Engineer: The site's most distinctive residue is a cysteine on a helix, amid hydrophobic and charged neighbours. The target is the transcriptional repressor NrdR from Actinomycetota, possibly just one domain.

Target sequence: MRCPGCGSFDDKVVDSRQSEDGTSIRRRRSCLECQRRFTTFERLEEVPLMVVKRSGDREPFDRDKVVAGLMAATKSRPVSPEQLTDLVVSVEECARLEGSEISTEDVGRAVLEGLRDLDVVAAVRFASVYKEFDDLADFERELTELTQSSSSLTKATEPKRR

Starting nanobody: DVQLVESGGGLVQAGGSLRLSCAASGFAFSLYSMYWGRQAPGKGREWVSDISWNGGKKYYASSVKGRFTISRDNAKNTLYLQMNNLKPEDTALYYCVKKGFALFENEPDVWGQGTQVTVSS

Folding the sequences together gives this model.
């Protein structure tokens, strides 16, 4: 690690402690050139899960926006927010096993299947909206727009944007 | 390309057990429902057991319920079928199947080459 005092990379770790929640390691280091002690932290790098459209464009997966969109789409159906959250968390966890990137098509299929297992009517309604958007390339964005526009009900909007 | 490679078949006496495995590649395994099918000599293909993409839902044909257990390991891209208390009528070629998406899209099931299970009396 570069010494903040003299710029040397020659140091040794003299103490290591985990944080109380175990998410980081605090290390005290001693510079071998100038003897300055300094503290570094180690954390797991949280790699964003990227959702890849058919066009090749990529966006970060936004769990909270997907859940909010599903809640709006399942209003008046016997599907709880907890069930929708568990579904989206499960899809995200499984998608991370595939790597740092996953297609919107694969995510959309898993969401639709999970929603069908919760409530078939809600799944059919969501699938109808999905079919109108050409594919699930903008799945997260379209759900987010539905959620954000719900606070200002001005006029019915057209389902496709081209 | 989607590849499904079944293994673990063989000859076993009635009442015995076998564990089938399916190594999957070429698709996002952890986001796809999977199932086992089988084909007995002189019969059509039969659905055996189905598992959801995250493993949260499992379904069984009445002929195997209580004796067979489907499972998956999404970290290893592997589907399993534990077969206990095997009977001669379980003799078949067993297939690993990637479940197609039937809701509004016509994506077909993809079948592996199969592994033979033979149960002697």
């Amino acid at each position: 690690m570069r010494c903040p005092g003299c710029g040397s990379f020659d140091d040794k770790v003299v103490d290591s402690r985990q944080s109380e929640d175990g998410t980081s390691i605090r290390r005290r280091r001693s510079c071998l050139e100038c003897q300055r002690r300094f503290t570094t932290f180690e954390r797991l790098e949280e790699v964003p899960l990227m959702v890849v459209k058919r066009s090749g464009d990529r966006e970060p997966f936004d769990r909270d926006k997907v859940v909010a969109g599903l809640m709006a789409a399942t209003k008046s159906r016997p599907v709880s927010p907890e069930q929708l959250t568990d579904l989206v968390v499960s899809v995200e966890e499984c998608a991370r096993l595939e790597g740092s990137e996953i297609s919107t098509e694969d995510v959309g299929r898993a969401v639709l299947e999970g929603l069908r297992d919760l409530d078939v009517v809600a799944a059919v309604r969501f699938a109808s909206v999905y079919k109108e958007f050409d594919d699930l390339a903008d799945f997260e964005r379209e759900l987010t727009e539905l959620t954000q526009s719900s606070s200002s009900l001005t006029k019915a909007t057209e389902p496709k944007r081209r | 390309d989607v590849q499904l490679v079944e293994s673990g078949g063989g000859l076993v006496q009635a009442g015995g057990s076998l564990r089938l495995s399916c190594a999957a590649s070429g698709f996002a395994f952890s986001l796809y429902s999977m199932y086992w099918g089988r084909q007995a000599p002189g019969k059509g293909r039969e659905w055996v057991s189905d598992i959801s993409w995250n493993g949260g839902k499992k379904y069984y044909a009445s002929s195997v319920k209580g004796r067979f257990t489907i499972s998956r390991d999404n970290a290893k891209n592997t589907l399993y079928l534990q077969m206990n208390n095997l009977k001669p009528e379980d003799t078949a070629l067993y297939y690993c199947v990637k479940k197609g998406f039937a809701l509004f899209e016509n994506e077909p099931d993809v079948w592996g080459q199969g592994t033979q299970v033979t149960v002697s009396s």

How do they meet?

Analyst: Every structure and binding effect here is computed, and none is measured. Numbering is sequential along each chain, not by an antibody scheme. The binder's CDR1 loop lies over that cysteine, C94, and target E98 and D106. CDR2 sits by target S90 and V91, and CDR3 reaches across R109 and L112 to A127.

Engineer: What does F to T at position 104, in CDR3, do?

Analyst: Computed binding stays about level, so the starting design remains the current lead. Binder F104 rests against target A127 and K131, whereas threonine keeps only A127. The pose shifts, bringing binder E107 near the like-charged target E105. The aromatic ring appears dispensable.

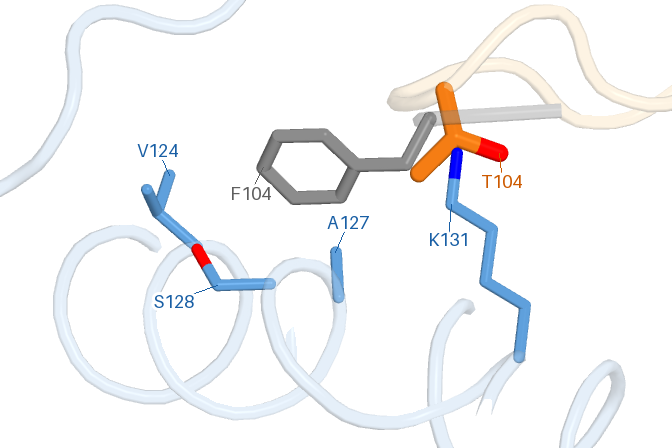
F to T at position 104, old side chain gray and new orange, with target A127 and K131 in blue. The close-ups each come from a single predicted structure, whose polar contacts are dashed; the text goes by what most predictions agree on, which may be fewer bonds.

Engineer: And S to Y at position 30 with L to I at position 31, both in CDR1?

Analyst: That variant is a far poorer predicted binder. Binder S30 hydrogen-bonds to target E98 and the C94 backbone, while L31 nestles among C94, A95, I102, D106 and A110. Tyrosine may be too bulky, but no reliable pose emerges, and the two effects can't be separated.

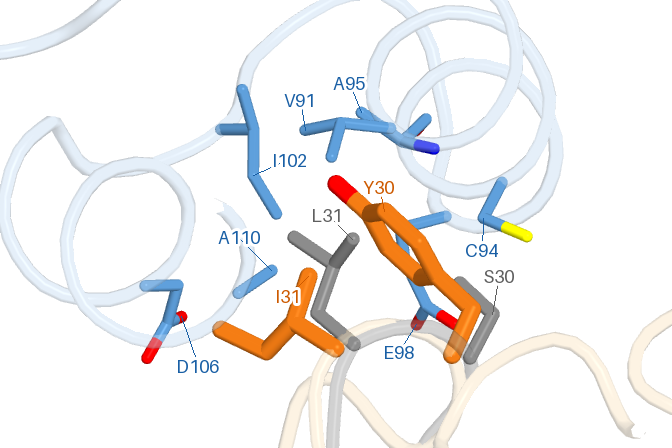
The substitutions at positions 30 and 31, overlaid on the earlier pose beside target C94, E98 and I102.

Engineer: In CDR2, what about N to T at position 54 with K to E at position 57?

Analyst: Computed binding goes down. In the current lead, N54 hydrogen-bonds to target S90, and K57 grazes target D117. The variant's placement is uncertain, so a lost hydrogen bond and repulsion between acids are only plausible explanations.

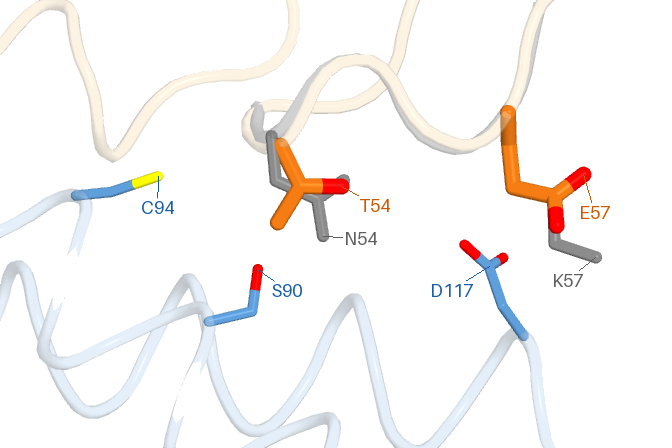
The substitutions at positions 54 and 57, overlaid on the earlier pose near target S90 and D117.

Engineer: How does A to R at position 28 fare?

Analyst: Computed binding drops sharply. The binder's small A28 lies against target E98, and arginine yields no dependable pose. Although the opposite charge looks inviting, there may be too little room for so long a side chain.

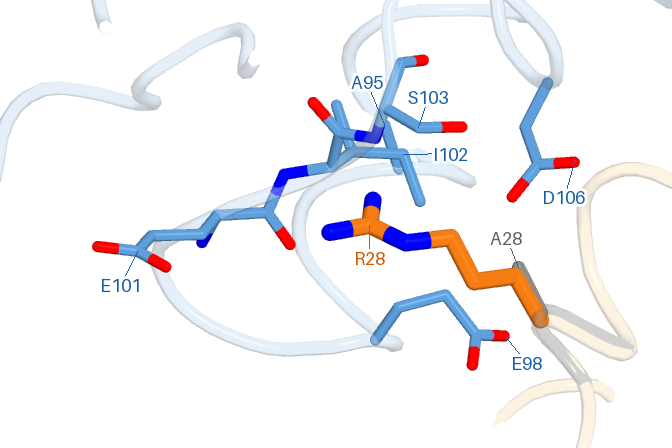
A to R at position 28, overlaid on the earlier pose near target E98 and D106.

Engineer: Suppose L to I at position 31 comes with K to Y at position 57.

Analyst: The result is a much poorer predicted binder, with no settled placement. Binder L31 fills a largely hydrophobic pocket, while K57 only brushes target D117. I suspect isoleucine, which branches nearer the backbone, fits that pocket badly, though the tyrosine could contribute.

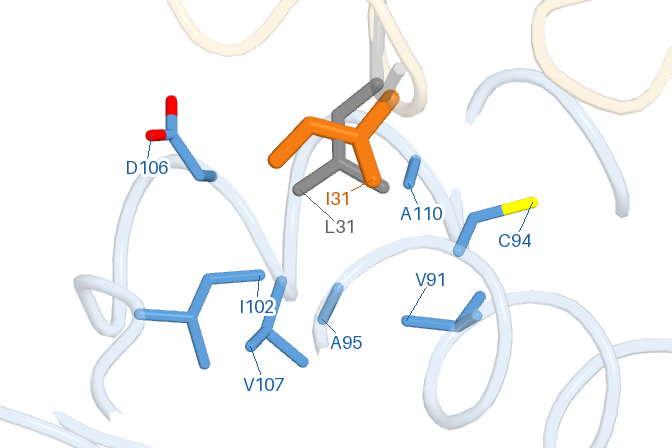
L to I at position 31, among target C94, A95, I102 and A110.

Engineer: What about W to L at position 53 with F to Q at position 101?

Analyst: Computed binding falls steeply. Binder W53 covers target L87, S90, V91, C94, A110 and E113, and binder F101 leans on R109 and L112. The new contacts are uncertain, but removing both rings probably sacrifices hydrophobic packing in CDR2 and CDR3.

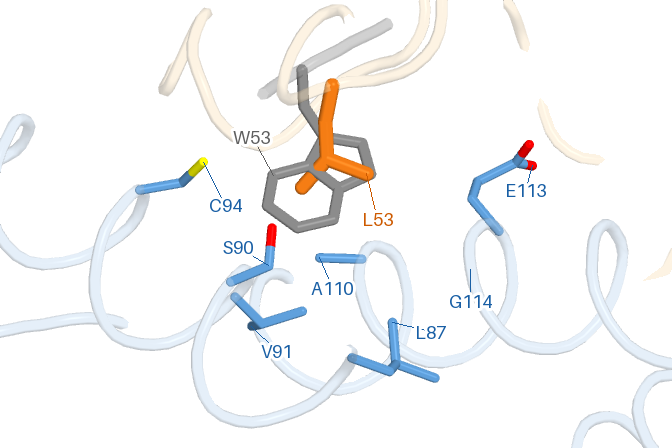
W to L at position 53, facing target L87, V91 and C94.

Engineer: And W to E at position 53 with E to S at position 107?

Analyst: This is also a far poorer predicted binder, without a trustworthy pose. An acid replaces the ring facing the target's hydrophobic patch, and serine cannot keep binder E107's salt bridge to target R109. Either burying a charge or losing that pairing could be costly.

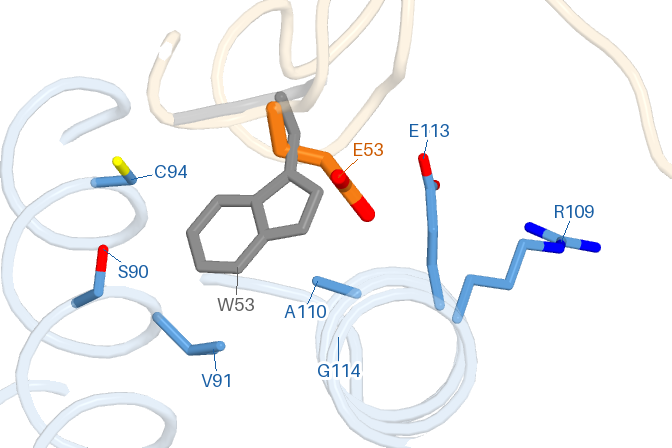
W to E at position 53, overlaid on the earlier pose near target V91, C94 and E113.

Engineer: What happens with W to F at position 53 alone?

Analyst: Computed binding goes up, and this variant becomes the current lead. F53 keeps target L87, V91 and C94 while releasing S90, A110 and E113. The pose shifts, adding packing of binder F101 against target E113 and binder E107 against target R109. The smaller ring may cover the hydrophobic patch while letting CDR3 settle closer.

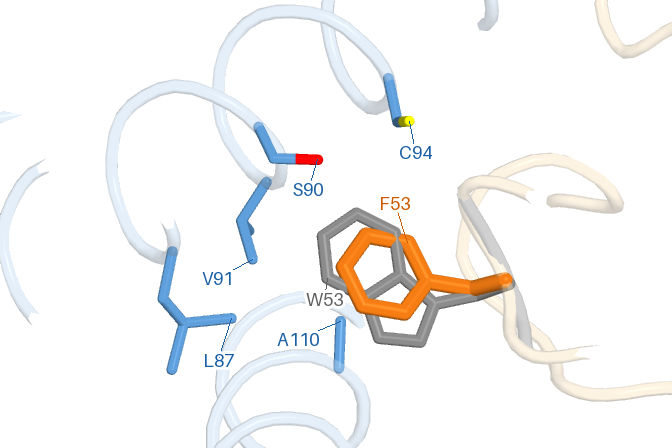
W to F at position 53, with the old binder overlaid on the new pose beside target L87, V91 and C94.

Engineer: From there, what of F to H at position 29 with L to H at position 31?

Analyst: Computed binding goes down a long way, and the pose is unresolved. Binder F29 only skims target E98 in the current lead, whereas L31 is well enclosed. A polar ring in leucine's pocket seems the likelier problem, though neither substitution is isolated.

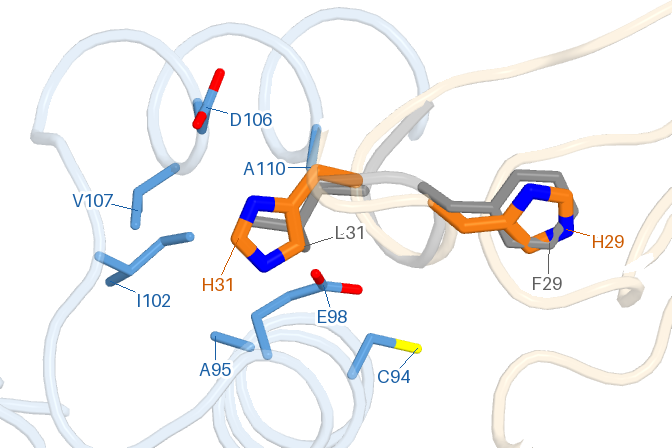
The histidine substitutions at positions 29 and 31, overlaid on the earlier pose near target E98 and I102.

Engineer: How about L to F at position 31 and L to F at position 103?

Analyst: Together they make a much poorer predicted binder. Binder L103 touches target A127 and E142, and its backbone hydrogen-bonds to K131. Phenylalanine preserves hydrophobicity but might crowd either that spot or the pocket around binder L31. There is no reliable pose to say which.

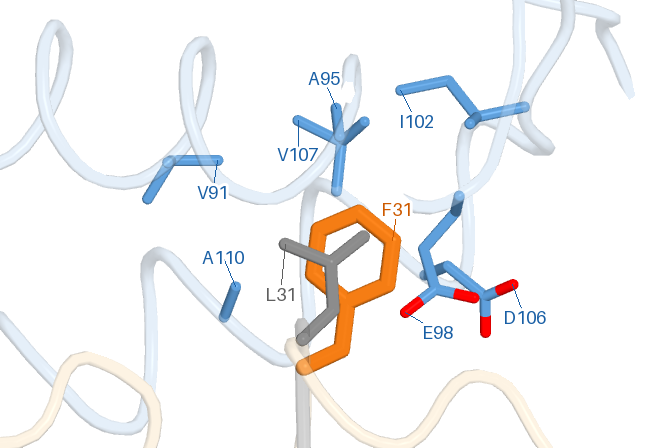
L to F at position 31, among target V91, A95, I102 and A110.

Engineer: In CDR3, what about A to E at position 102 with E to Q at position 105?

Analyst: That is a better predicted binder, and both substitutions carry forward. Binder A102 hardly reaches target E142 and E145, but E102 forms a salt bridge with target R116. As the pose shifts, binder L103 trades target K131 and E142 for A123. Position 105 has no steady contact before or after. The bridge is an appealing explanation, but removing the charge at 105 may also matter.

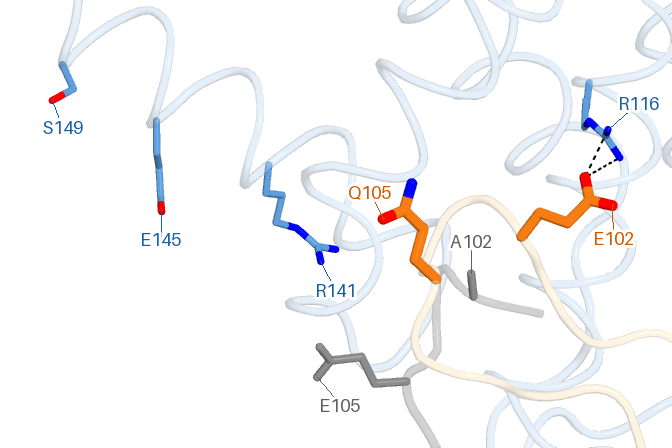
The substitutions at positions 102 and 105, with target R116, R141 and E145.

Engineer: What does A to S at position 28 give?

Analyst: A poorer predicted binder. Serine retains alanine's contact with target E98 and adds a hydrogen bond to D106, so the contacts don't explain the decline.

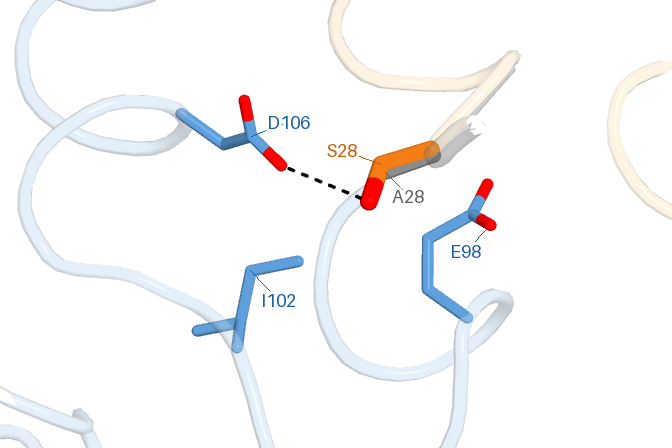
A to S at position 28, with the old binder overlaid on the new pose near target E98 and D106.

Engineer: And Y to E at position 32?

Analyst: Computed binding goes down. Binder Y32 lies against target D106 and R109, hydrogen-bonding to both. Glutamate makes a salt bridge with R109 but sits near the negative D106. Binder S33 also loses its hydrogen bond to target E113. These costs apparently outweigh the bridge and the new packing of binder S30 on target L97 and binder L31 on target V91.

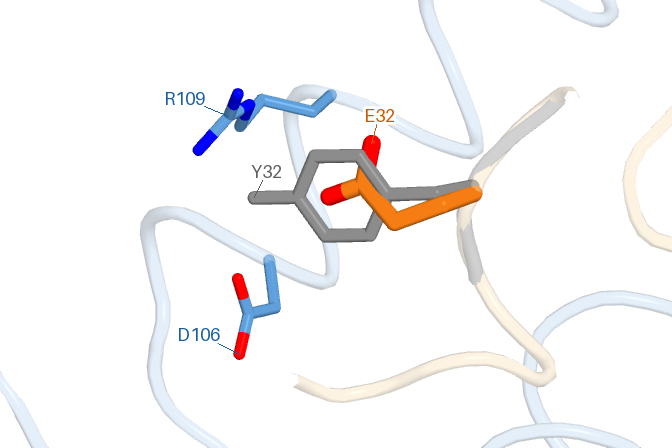
Y to E at position 32, beside target D106 and R109.

Engineer: How does L to R at position 31 with F to L at position 53 compare?

Analyst: It is a far poorer predicted binder and can't be placed with confidence. Arginine would bring a long, charged side chain into L31's pocket, and leucine may cover target L87, V91 and C94 less well than F53 does.

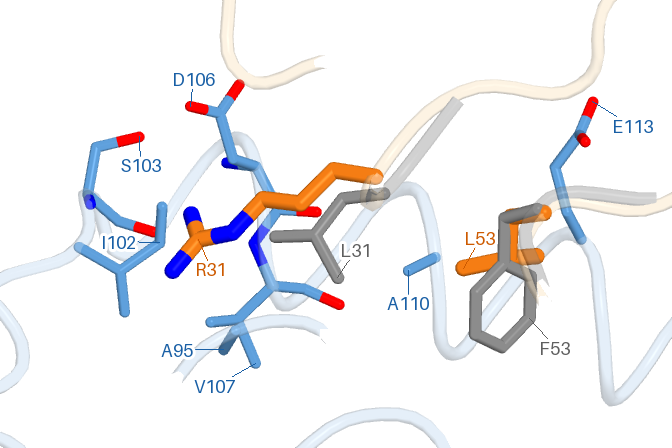
The substitutions at positions 31 and 53, overlaid on the earlier pose near target I102, D106 and A110.

Engineer: Take A to Y at position 28 with L to F at position 31.

Analyst: Computed binding goes down heavily, leaving no clear pose. Both substitutions enlarge CDR1 side chains already touching the target, A28 at E98 and L31 in its pocket, so crowding is a reasonable guess.

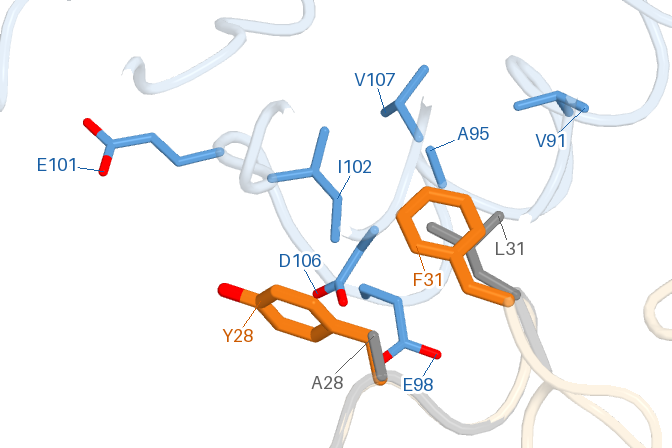
The substitutions at positions 28 and 31, overlaid on the earlier pose near target A95, E98 and I102.

Engineer: What about S to I at position 30 with L to Q at position 31?

Analyst: The pair gives a much poorer predicted binder. Isoleucine lacks the hydroxyl that S30 offers target C94 and E98, and glutamine puts an amide where L31 makes hydrophobic contact. Either could hurt, but the new geometry is uncertain.

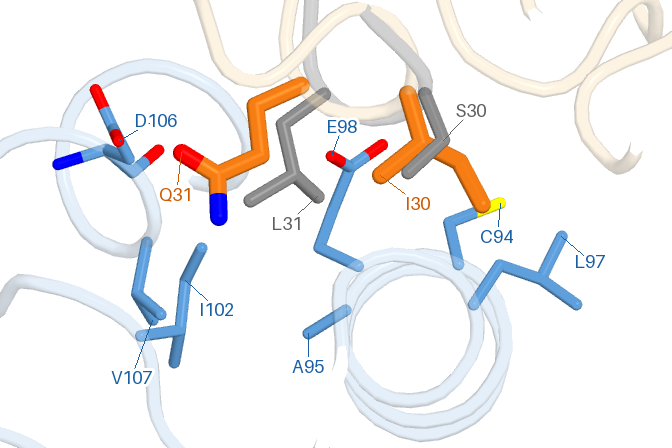
The substitutions at positions 30 and 31, overlaid on the earlier pose near target C94, A95 and E98.

Engineer: And Y to N at position 59 with F to L at position 104?

Analyst: Computed binding goes up, making this the current lead. Binder Y59 just grazes target D117, and N59 has no steady contact. L104 keeps F104's packing against target L112 and Y130 but leaves A127. Elsewhere, binder K57 gains a salt bridge to target D117, the K99 backbone hydrogen-bonds to target R109, and F101 meets target R116, while Y32 loses its hydrogen bond to R109. The benefit may be indirect, and neither substitution can take sole credit.

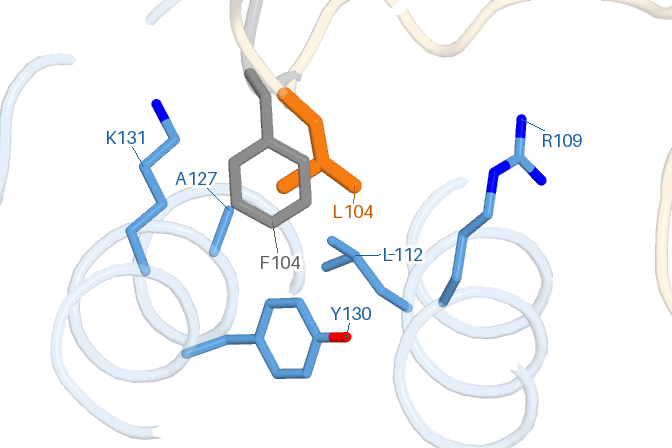
F to L at position 104, with target L112, A127 and Y130.

Engineer: Which design ranks highest overall?

Analyst: That one, a far better predicted binder than the start, with a confidently modelled interface. It carries F53, N59, E102, L104 and Q105.

Its sequence: DVQLVESGGGLVQAGGSLRLSCAASGFAFSLYSMYWGRQAPGKGREWVSDISFNGGKKNYASSVKGRFTISRDNAKNTLYLQMNNLKPEDTALYYCVKKGFELLQNEPDVWGQGTQVTVSS

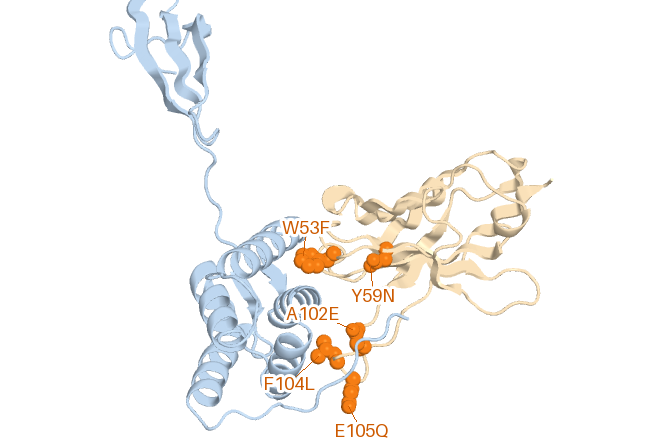
The whole final complex, target pale blue and binder pale orange, with side chains that differ from the start as orange spheres.

Engineer: So what does this target want from a binder?

Analyst: The predictions favor a close-fitting CDR1: alanine at 28, serine at 30 bonding to target C94 and E98, leucine at 31 in the hydrophobic pocket, and tyrosine at 32 against target D106 and R109. Every variant replacing L31 is a far poorer predicted binder, although each also carries another substitution.

In CDR2 they favor phenylalanine over tryptophan at 53, against target L87, V91 and C94, with polar N54 by target S90 and positive K57 by target D117. In CDR3, the preferred design sets hydrophobic F101, L103 and L104 against the surface around target L112, A123 and Y130, while acids at 102 and 107 pair with target R116 and R109.

They disfavor added bulk at 28 and an acid at 32, and the paired substitutions suggest avoiding polar or charged residues at 31 and non-aromatic ones at 53. An extra hydrogen bond or salt bridge does not by itself ensure better computed binding.